Engineer: A leucine sits exposed on a helix of our target, TsaE, a tRNA threonylcarbamoyladenosine biosynthesis protein from an unclassified Elusimicrobiota organism. The binder is a nanobody, numbered sequentially along the chain.

Target sequence: MAEKLKFKKKNLFITSNPSETIKLGKKIAKRLRPGDIIFLYGELGAGKTTLIKGIARGLGIKKLIISPSFVLVKEYPQKNFFHIDLYRIKDFDFLMSGLNEYLSKKNIVAIEWAEKIENLVKPEKNIIKIKINLKENEKREISVETN

Starting nanobody: DVQLVESGGGLVQAGGSLRLSCAASGFTFSSYTMYWGRQAPGKGREWVSGISRDSSVIAYASSVKGRFTISRDNAKNTLYLQMNNLKPEDTALYYCVKHGRRGGKYDRRGNGNNYWGQGTQVTVSS

Backbone model:
């Protein structure tokens, strides 16, 4: 449970397929606490959403029917888990749309394309940075860094 | 009635500093994201900076990052903008702006009628 997987301040993982990325997401979920903010980085198709599916499953979330992709946020309120995709976000939109209101002490928030807002969020927030790099033969190099 | 009263503008030489204040009344100040906007002569309005209700999320336009600092004092219902290393291109009418929607709930479109004050003039001479 709490001691099954110990995370150092920086951790590096290699996954070879989506199933392994989902398993990693489940392991990460066991370390998450209310108020944690997960910043996800990586190119389109790198596996950010797959990792987030693993995280959601690890939090005990069953598949939910949610709004179309242009909504930007997938909500899992029964577990206070929220998945935000900033791909289409510009400039001040994070504040102007109210997306920053999801960053509360009770919520766990996973943010794709986090580079767009990483400089806007105060560093004392509990941030977990996950970078997914594409490698040869369908492999992914996934770094997990906690502050 | 919502009121936003800006002050602290004036004439200053390039390289100088000014601190703008915005006294807010007629709404629960601590429940709203606040912004500074500006409008230079002959140009459209542009965003300068924004600050969330608890100051945990702060945004700056690239043209002012590192020189300007937004802050708020929720106990005094006051928004501030510290402007350092001022440049002639910072010359503009500066507006305090209240976000149109109360915080605490996400509005997917983010479209409220933002409320703009009357503005305070900042003129930076070379």
């Amino acid at each position: 449970m709490a001691e099954k997987l110990k995370f150092k301040k920086k951790n590096l993982f290699i996954t070879s397929n989506p199933s392994e990325t989902i398993k990693l997401g489940k392991k990460i979920a066991k370390r998450l606490r209310p108020g944690d903010i997960i910043f996800l980085y990586g190119e389109l198709g790198a596996g950010k959403t797959t990792l987030i599916k693993g995280i959601a499953r690890g939090l005990g979330i069953k598949k939910l029917i949610i709004s179309p992709s242009f909504v930007l946020v997938k909500e899992y309120p029964q577990k206070n888990f929220f998945h935000i995709d900033l791909y289409r976000i510009k400039d001040f939109d994070f504040l102007m749309s109210g997306l920053n209101e999801y960053l509360s002490k009770k919520n766990i928030v996973a943010i794709e394309w986090a580079e767009k807002i990483e400089n806007l969020v105060k560093p004392e927030k509990n941030i977990i940075k996950i970078k997914i790099n594409l490698k040869e033969n369908e492999k992914r190099e996934i770094s997990v860094e906690t502050n | 009635d919502v009121q936003l009263v800006e002050s602290g503008g004036g004439l200053v030489q390039a390289g100088g500093s000014l601190r703008l204040s915005c006294a807010a009344s007629g709404f629960t100040f601590s429940s709203y994201t606040m912004y500074w906007g500006r409008q230079a002569p002959g140009k459209g309005r542009e965003w300068v900076s924004g600050i969330s209700r608890d100051s945990s999320v702060i945004a700056y336009a690239s043209s002012v990052k590192g020189r300007f600092t937004i802050s708020r004092d929720n106990a005094k219902n006051t928004l501030y903008l510290q402007m350092n290393n001022l440049k002639p291109e910072d010359t503009a009418l500066y507006y305090c702006v209240k976000h149109g929607r109360r915080g605490g709930k996400y509005d997917r479109r983010g479209n409220g009628n933002n409320y703009w004050g009357q503005g305070t003039q900042v003129t930076v001479s070379s």

Analyst: That leucine is target L95, flanked by F92 and M96. The binder's T33, Y35, W47, V57 and A59 gather around this patch, while CDR2 hydrogen-bonds to the backbone of target L120 and K122. Every structure and outcome here is computed, and no binding has been measured.

Engineer: What does Y35F+A59H do?

Analyst: It ranks higher and becomes the working design. In CDR1, F35 keeps target L95 and M96 and adds F92. In CDR2, H59 keeps target F92 and L120 and reaches D91. Shedding a hydroxyl and enlarging an alanine could both suit this greasy patch, so the credit is shared.

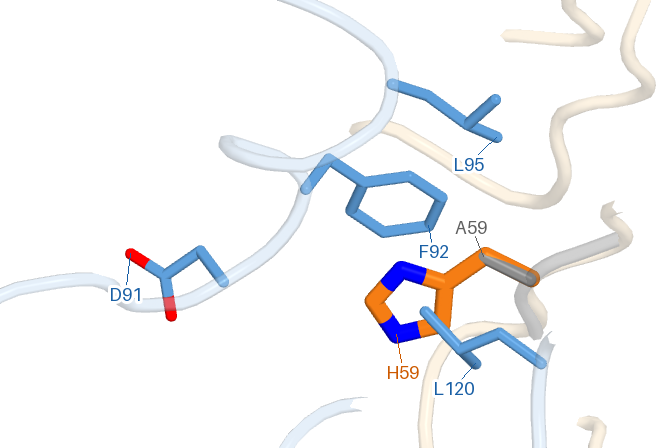
A59H beside target D91, F92, L95 and L120, with the old side chain gray, the new one orange and target residues blue. Each close-up shows one of several predicted models, with close polar atoms joined by dashes; the discussion ignores those that don't recur across predictions.

Engineer: And F35Y+I58T?

Analyst: Computed binding drops sharply. Y35 holds target M96 but loses F92 and L95, and the binder's H99 loses its hydrogen bond to the M96 backbone. T58 preserves the backbone bond to target L120. The returning hydroxyl may disturb the packing, though threonine could also contribute.

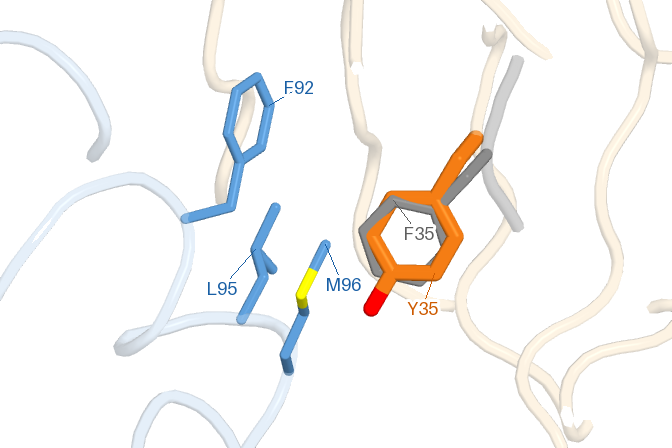
F35Y with target F92, L95 and M96.

Engineer: How about H59M+G104Y?

Analyst: That design ranks lower. M59 trades target D91 for L95. In CDR3, G104 had a backbone hydrogen bond to target E101, which Y104 only grazes. The binder's S56 and I58 also lose their backbone bonds to target K122 and L120, which probably outweighs the added nonpolar contact.

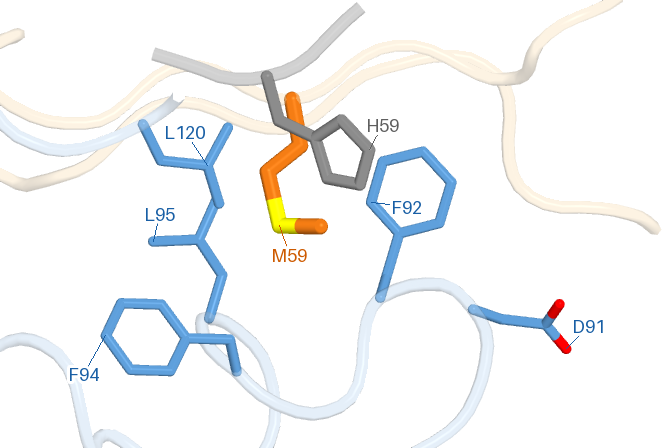
H59M near target D91, F92, L95 and L120.

Engineer: What happens with S52L+N111F?

Analyst: The calculation strongly disfavors it, and the binder has no reliable placement. S52 in CDR2 only brushed target L95 and N100, and N111 in CDR3 had no lasting contact. A lightly touching serine may still lack room to grow, but either larger residue could be responsible.

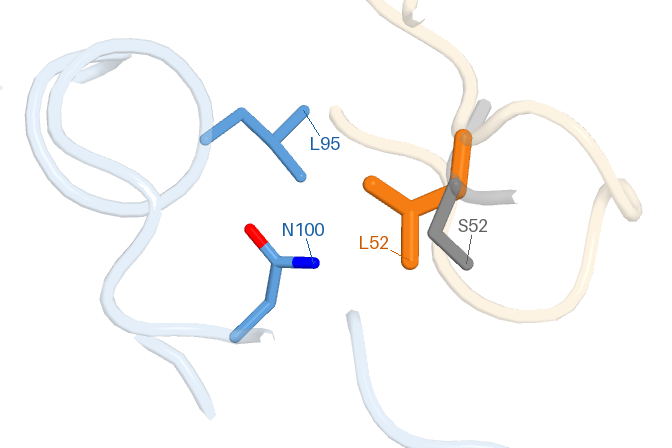
S52L beside target L95 and N100.

Engineer: What about R53N+I58L, both in CDR2?

Analyst: It is less likely to bind, by the model. R53 formed a salt bridge with target E101, and neutral N53 finds no steady partner. L58 retains the backbone bond to target L120, so the lost charge pair is the likelier cause, despite binder R108 gaining contact with target V71.

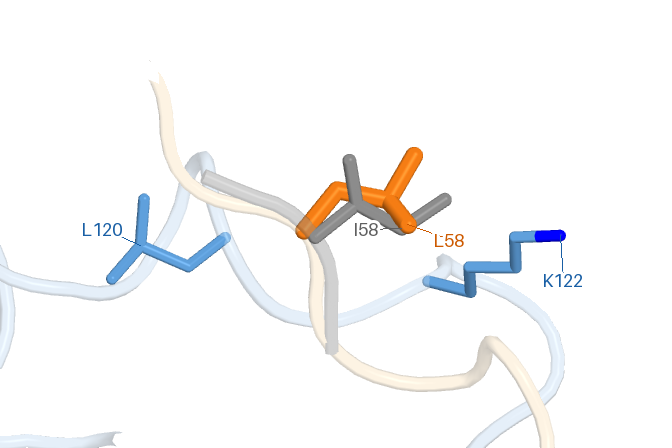
I58L with target L120 and K122.

Engineer: How does H59Y+D107Q fare?

Analyst: Computed binding goes up, and both swaps join the working design. Y59 meets target D91, F92 and L120, just as histidine did. Q107 in CDR3 skims target S97, where aspartate had no stable contact, and binder T33 packs against L95. A broader ring may cover the patch better, or removing a negative charge may help near target E101.

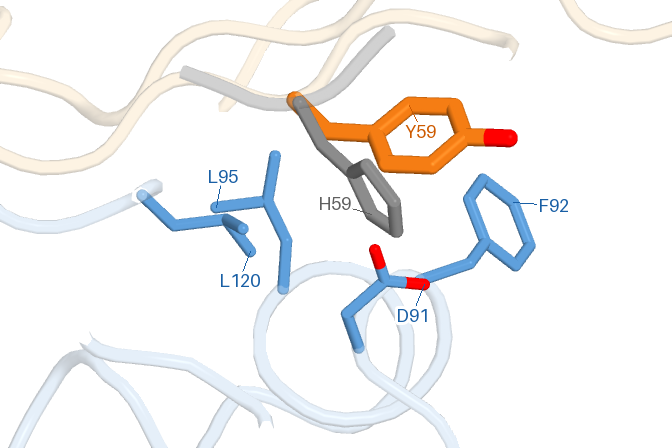
H59Y against target D91, F92, L95 and L120.

Engineer: And F35L+V57G?

Analyst: It ranks far worse, with no dependable bound arrangement. F35 covered target F92, L95 and M96, while V57 nestled among F94, L95, N100 and L120. Shrinking both plausibly hollows out the hydrophobic center.

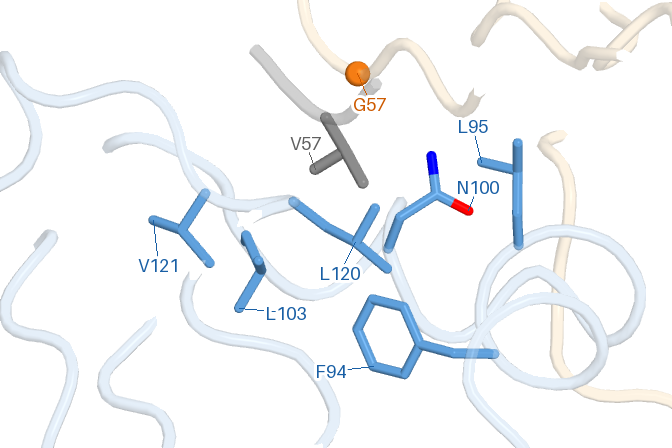
V57G amid target F94, L95, N100 and L120.

Engineer: What does F35I+G50L give?

Analyst: A much lower ranking, and the model cannot settle on a pose. Isoleucine replaces the flat ring over target F92, L95 and M96 with a branched chain. G50 in CDR2 lay just within reach of L95, so leucine there may crowd the interface. The two effects cannot be separated.

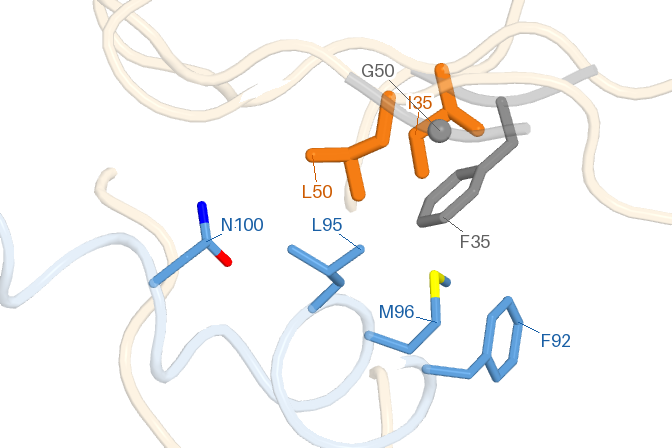
F35I+G50L with target F92, L95, M96 and N100.

Engineer: How about R53A+Y59T?

Analyst: Predicted binding falls steeply. A53 gives up both packing and the salt bridge with target E101. T59 touches target F92, L95 and L120 but loses D91. The result fits a need for the arginine, the ring, or both.

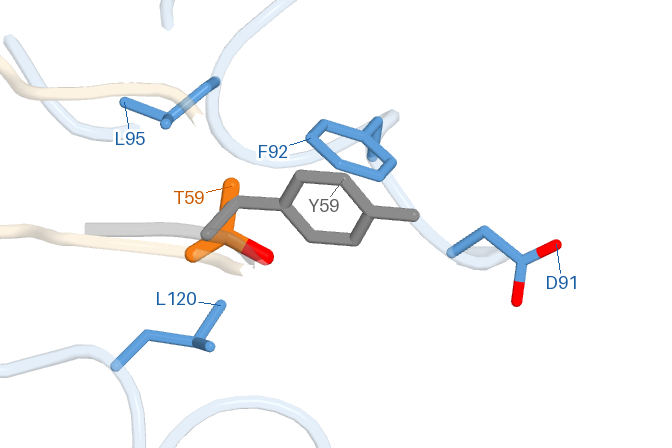
Y59T near target D91, F92, L95 and L120.

Engineer: And G104K+R109N in CDR3?

Analyst: The ranking is essentially level, so the working design stays. K104 keeps glycine's backbone hydrogen bond to target E101 without adding a salt bridge. Neither R109 nor N109 engages the target steadily. Putting a positive charge near a glutamate does not ensure that they pair.

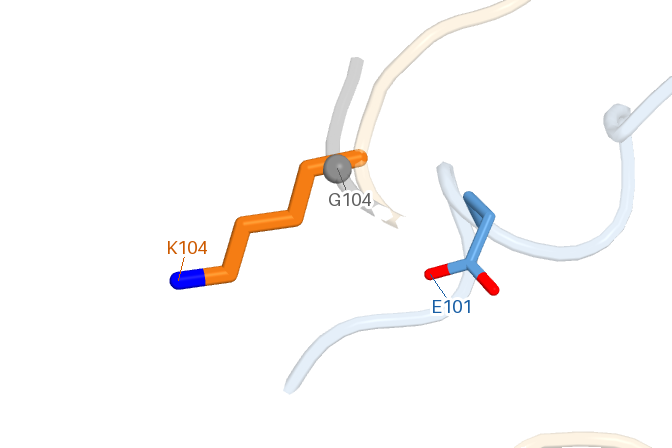
G104K beside target E101.

Engineer: What comes of S52I+H99Y+Y106V?

Analyst: It is far less likely to bind, by the model, and its placement is uncertain. In CDR3, H99 packed on target M96 and hydrogen-bonded to its backbone, while Y106 lay across target S97, G98, L99 and Y102. Tyrosine may not reproduce histidine's bond, and valine has much less reach. Position 52 also grows again beside target L95, so several causes are plausible.

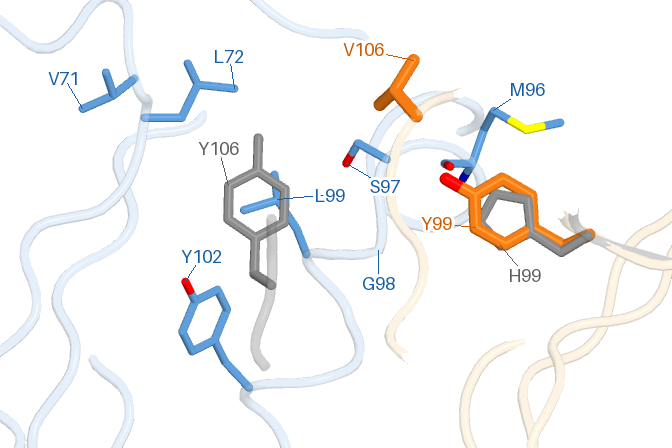
Y106V+H99Y laid onto the earlier design's pose, with target M96, S97, G98, L99 and Y102.

Engineer: What about V57M+R109K?

Analyst: That ranks much worse. M57 keeps target F94, L95, N100 and L120 and adds V121, while position 109 stays unengaged. The contacts do not explain the drop. Compact valine may simply fit this recess better than a long, flexible chain.

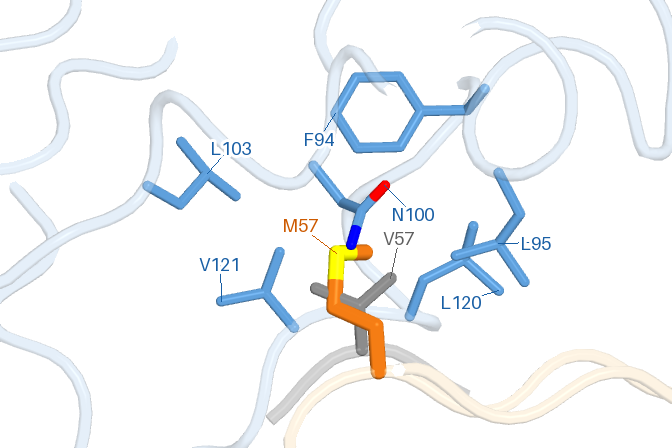
V57M among target F94, L95, N100, L120 and V121.

Engineer: And S56L+R108P?

Analyst: Computed binding is about unchanged, and neither swap is kept. S56 in CDR2 touched target K125. L56 extends that packing to K122 and E124 and preserves the backbone bond to K122, but binder S55 loses its own bond there. P108 drops arginine's faint contact with target V71. Gains and losses may cancel.

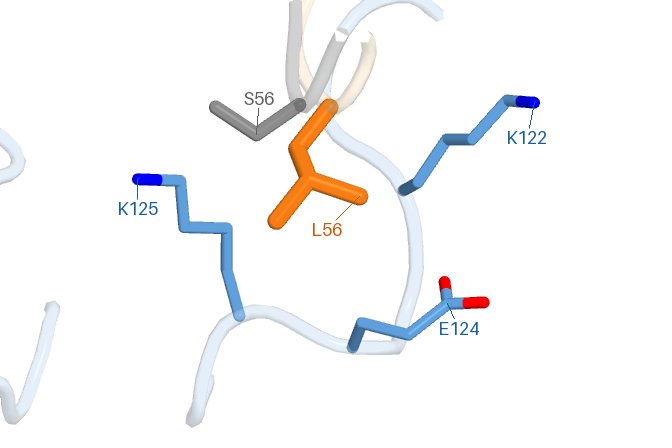
S56L with target K122, E124 and K125.

Engineer: How does T33V+I51M+S56L compare?

Analyst: The calculation favors it, and all three swaps enter the working design. V33 in CDR1 packs on target L95 as threonine did, with a methyl replacing the hydroxyl. M51 in CDR2, like isoleucine, hardly reaches L95. L56 again lies along target K122, E124 and K125, at the cost of S55's bond. A more nonpolar neighbor for L95 could help, but no swap is isolated.

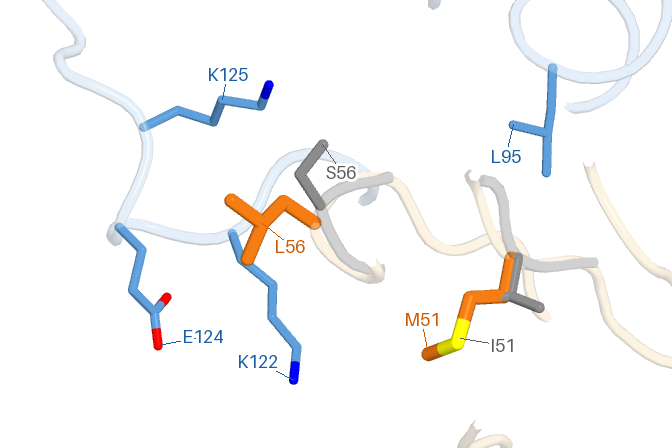
S56L+I51M with target L95, K122, E124 and K125.

Engineer: What does D54G+R108M do?

Analyst: It ranks lower. G54 in CDR2 loses aspartate's salt bridge to target K125, and binder L56 shifts from target K122 and K125 toward L103 and V121. M108 packs on target L72, whereas arginine only brushed E75. The new packing apparently fails to repay the lost charge pair.

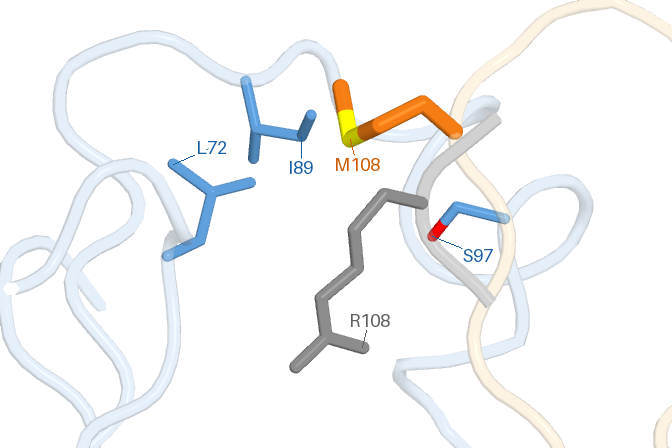
R108M with the old binder laid onto the new pose, near target L72, I89 and S97.

Engineer: And F35Y+L56S+Y106F?

Analyst: Computed binding goes down. Y35 retains target F92, L95 and M96 this time. S56 keeps its backbone bond but loses the packing on target K122, E124 and K125, while binder S55 regains its bond. F106 spreads from target Y102 onto V73, S97, G98 and L99. That wider contact may be outweighed by a buried hydroxyl at 35 or the loss of leucine at 56.

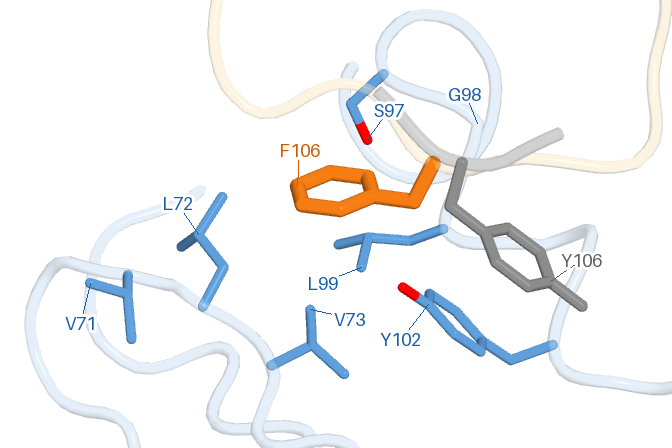
Y106F with target V73, S97, G98, L99 and Y102.

Engineer: Which design comes out best overall?

Analyst: The one carrying T33V+Y35F+I51M+S56L+A59Y+D107Q. It ranks far higher than the start, with a confidently predicted interface.

Final nanobody: DVQLVESGGGLVQAGGSLRLSCAASGFTFSSYVMFWGRQAPGKGREWVSGMSRDSLVIYYASSVKGRFTISRDNAKNTLYLQMNNLKPEDTALYYCVKHGRRGGKYQRRGNGNNYWGQGTQVTVSS

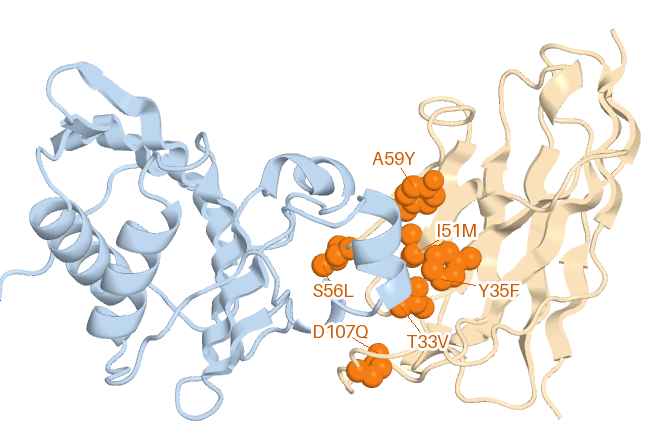
The whole final complex, with the target pale blue, the binder pale orange and side chains that differ from the start as orange spheres.

Engineer: So what does this target want from a binder?

Analyst: The predictions favor close nonpolar cover over target F92, L95 and M96, supplied by binder V33, F35 and W47. They favor compact valine at 57, against target F94 and L120, and an aromatic ring at 59, beside target D91 and F92.

Around that center, the best design pairs binder R53 with target E101 and binder D54 with target K125. Its L56 and I58 bond backbone to backbone with target K122 and L120. In CDR3, H99 bonds to target M96, G104 bonds to target E101, and Y106 rests on target Y102.

The calculation disfavors designs that put bulk at 50 or 52, replace phenylalanine at 35, shrink or lengthen 57, or remove either salt bridge. Because the swaps come in groups, each of those preferences is an inference, and extra contacts alone do not ensure better predicted binding.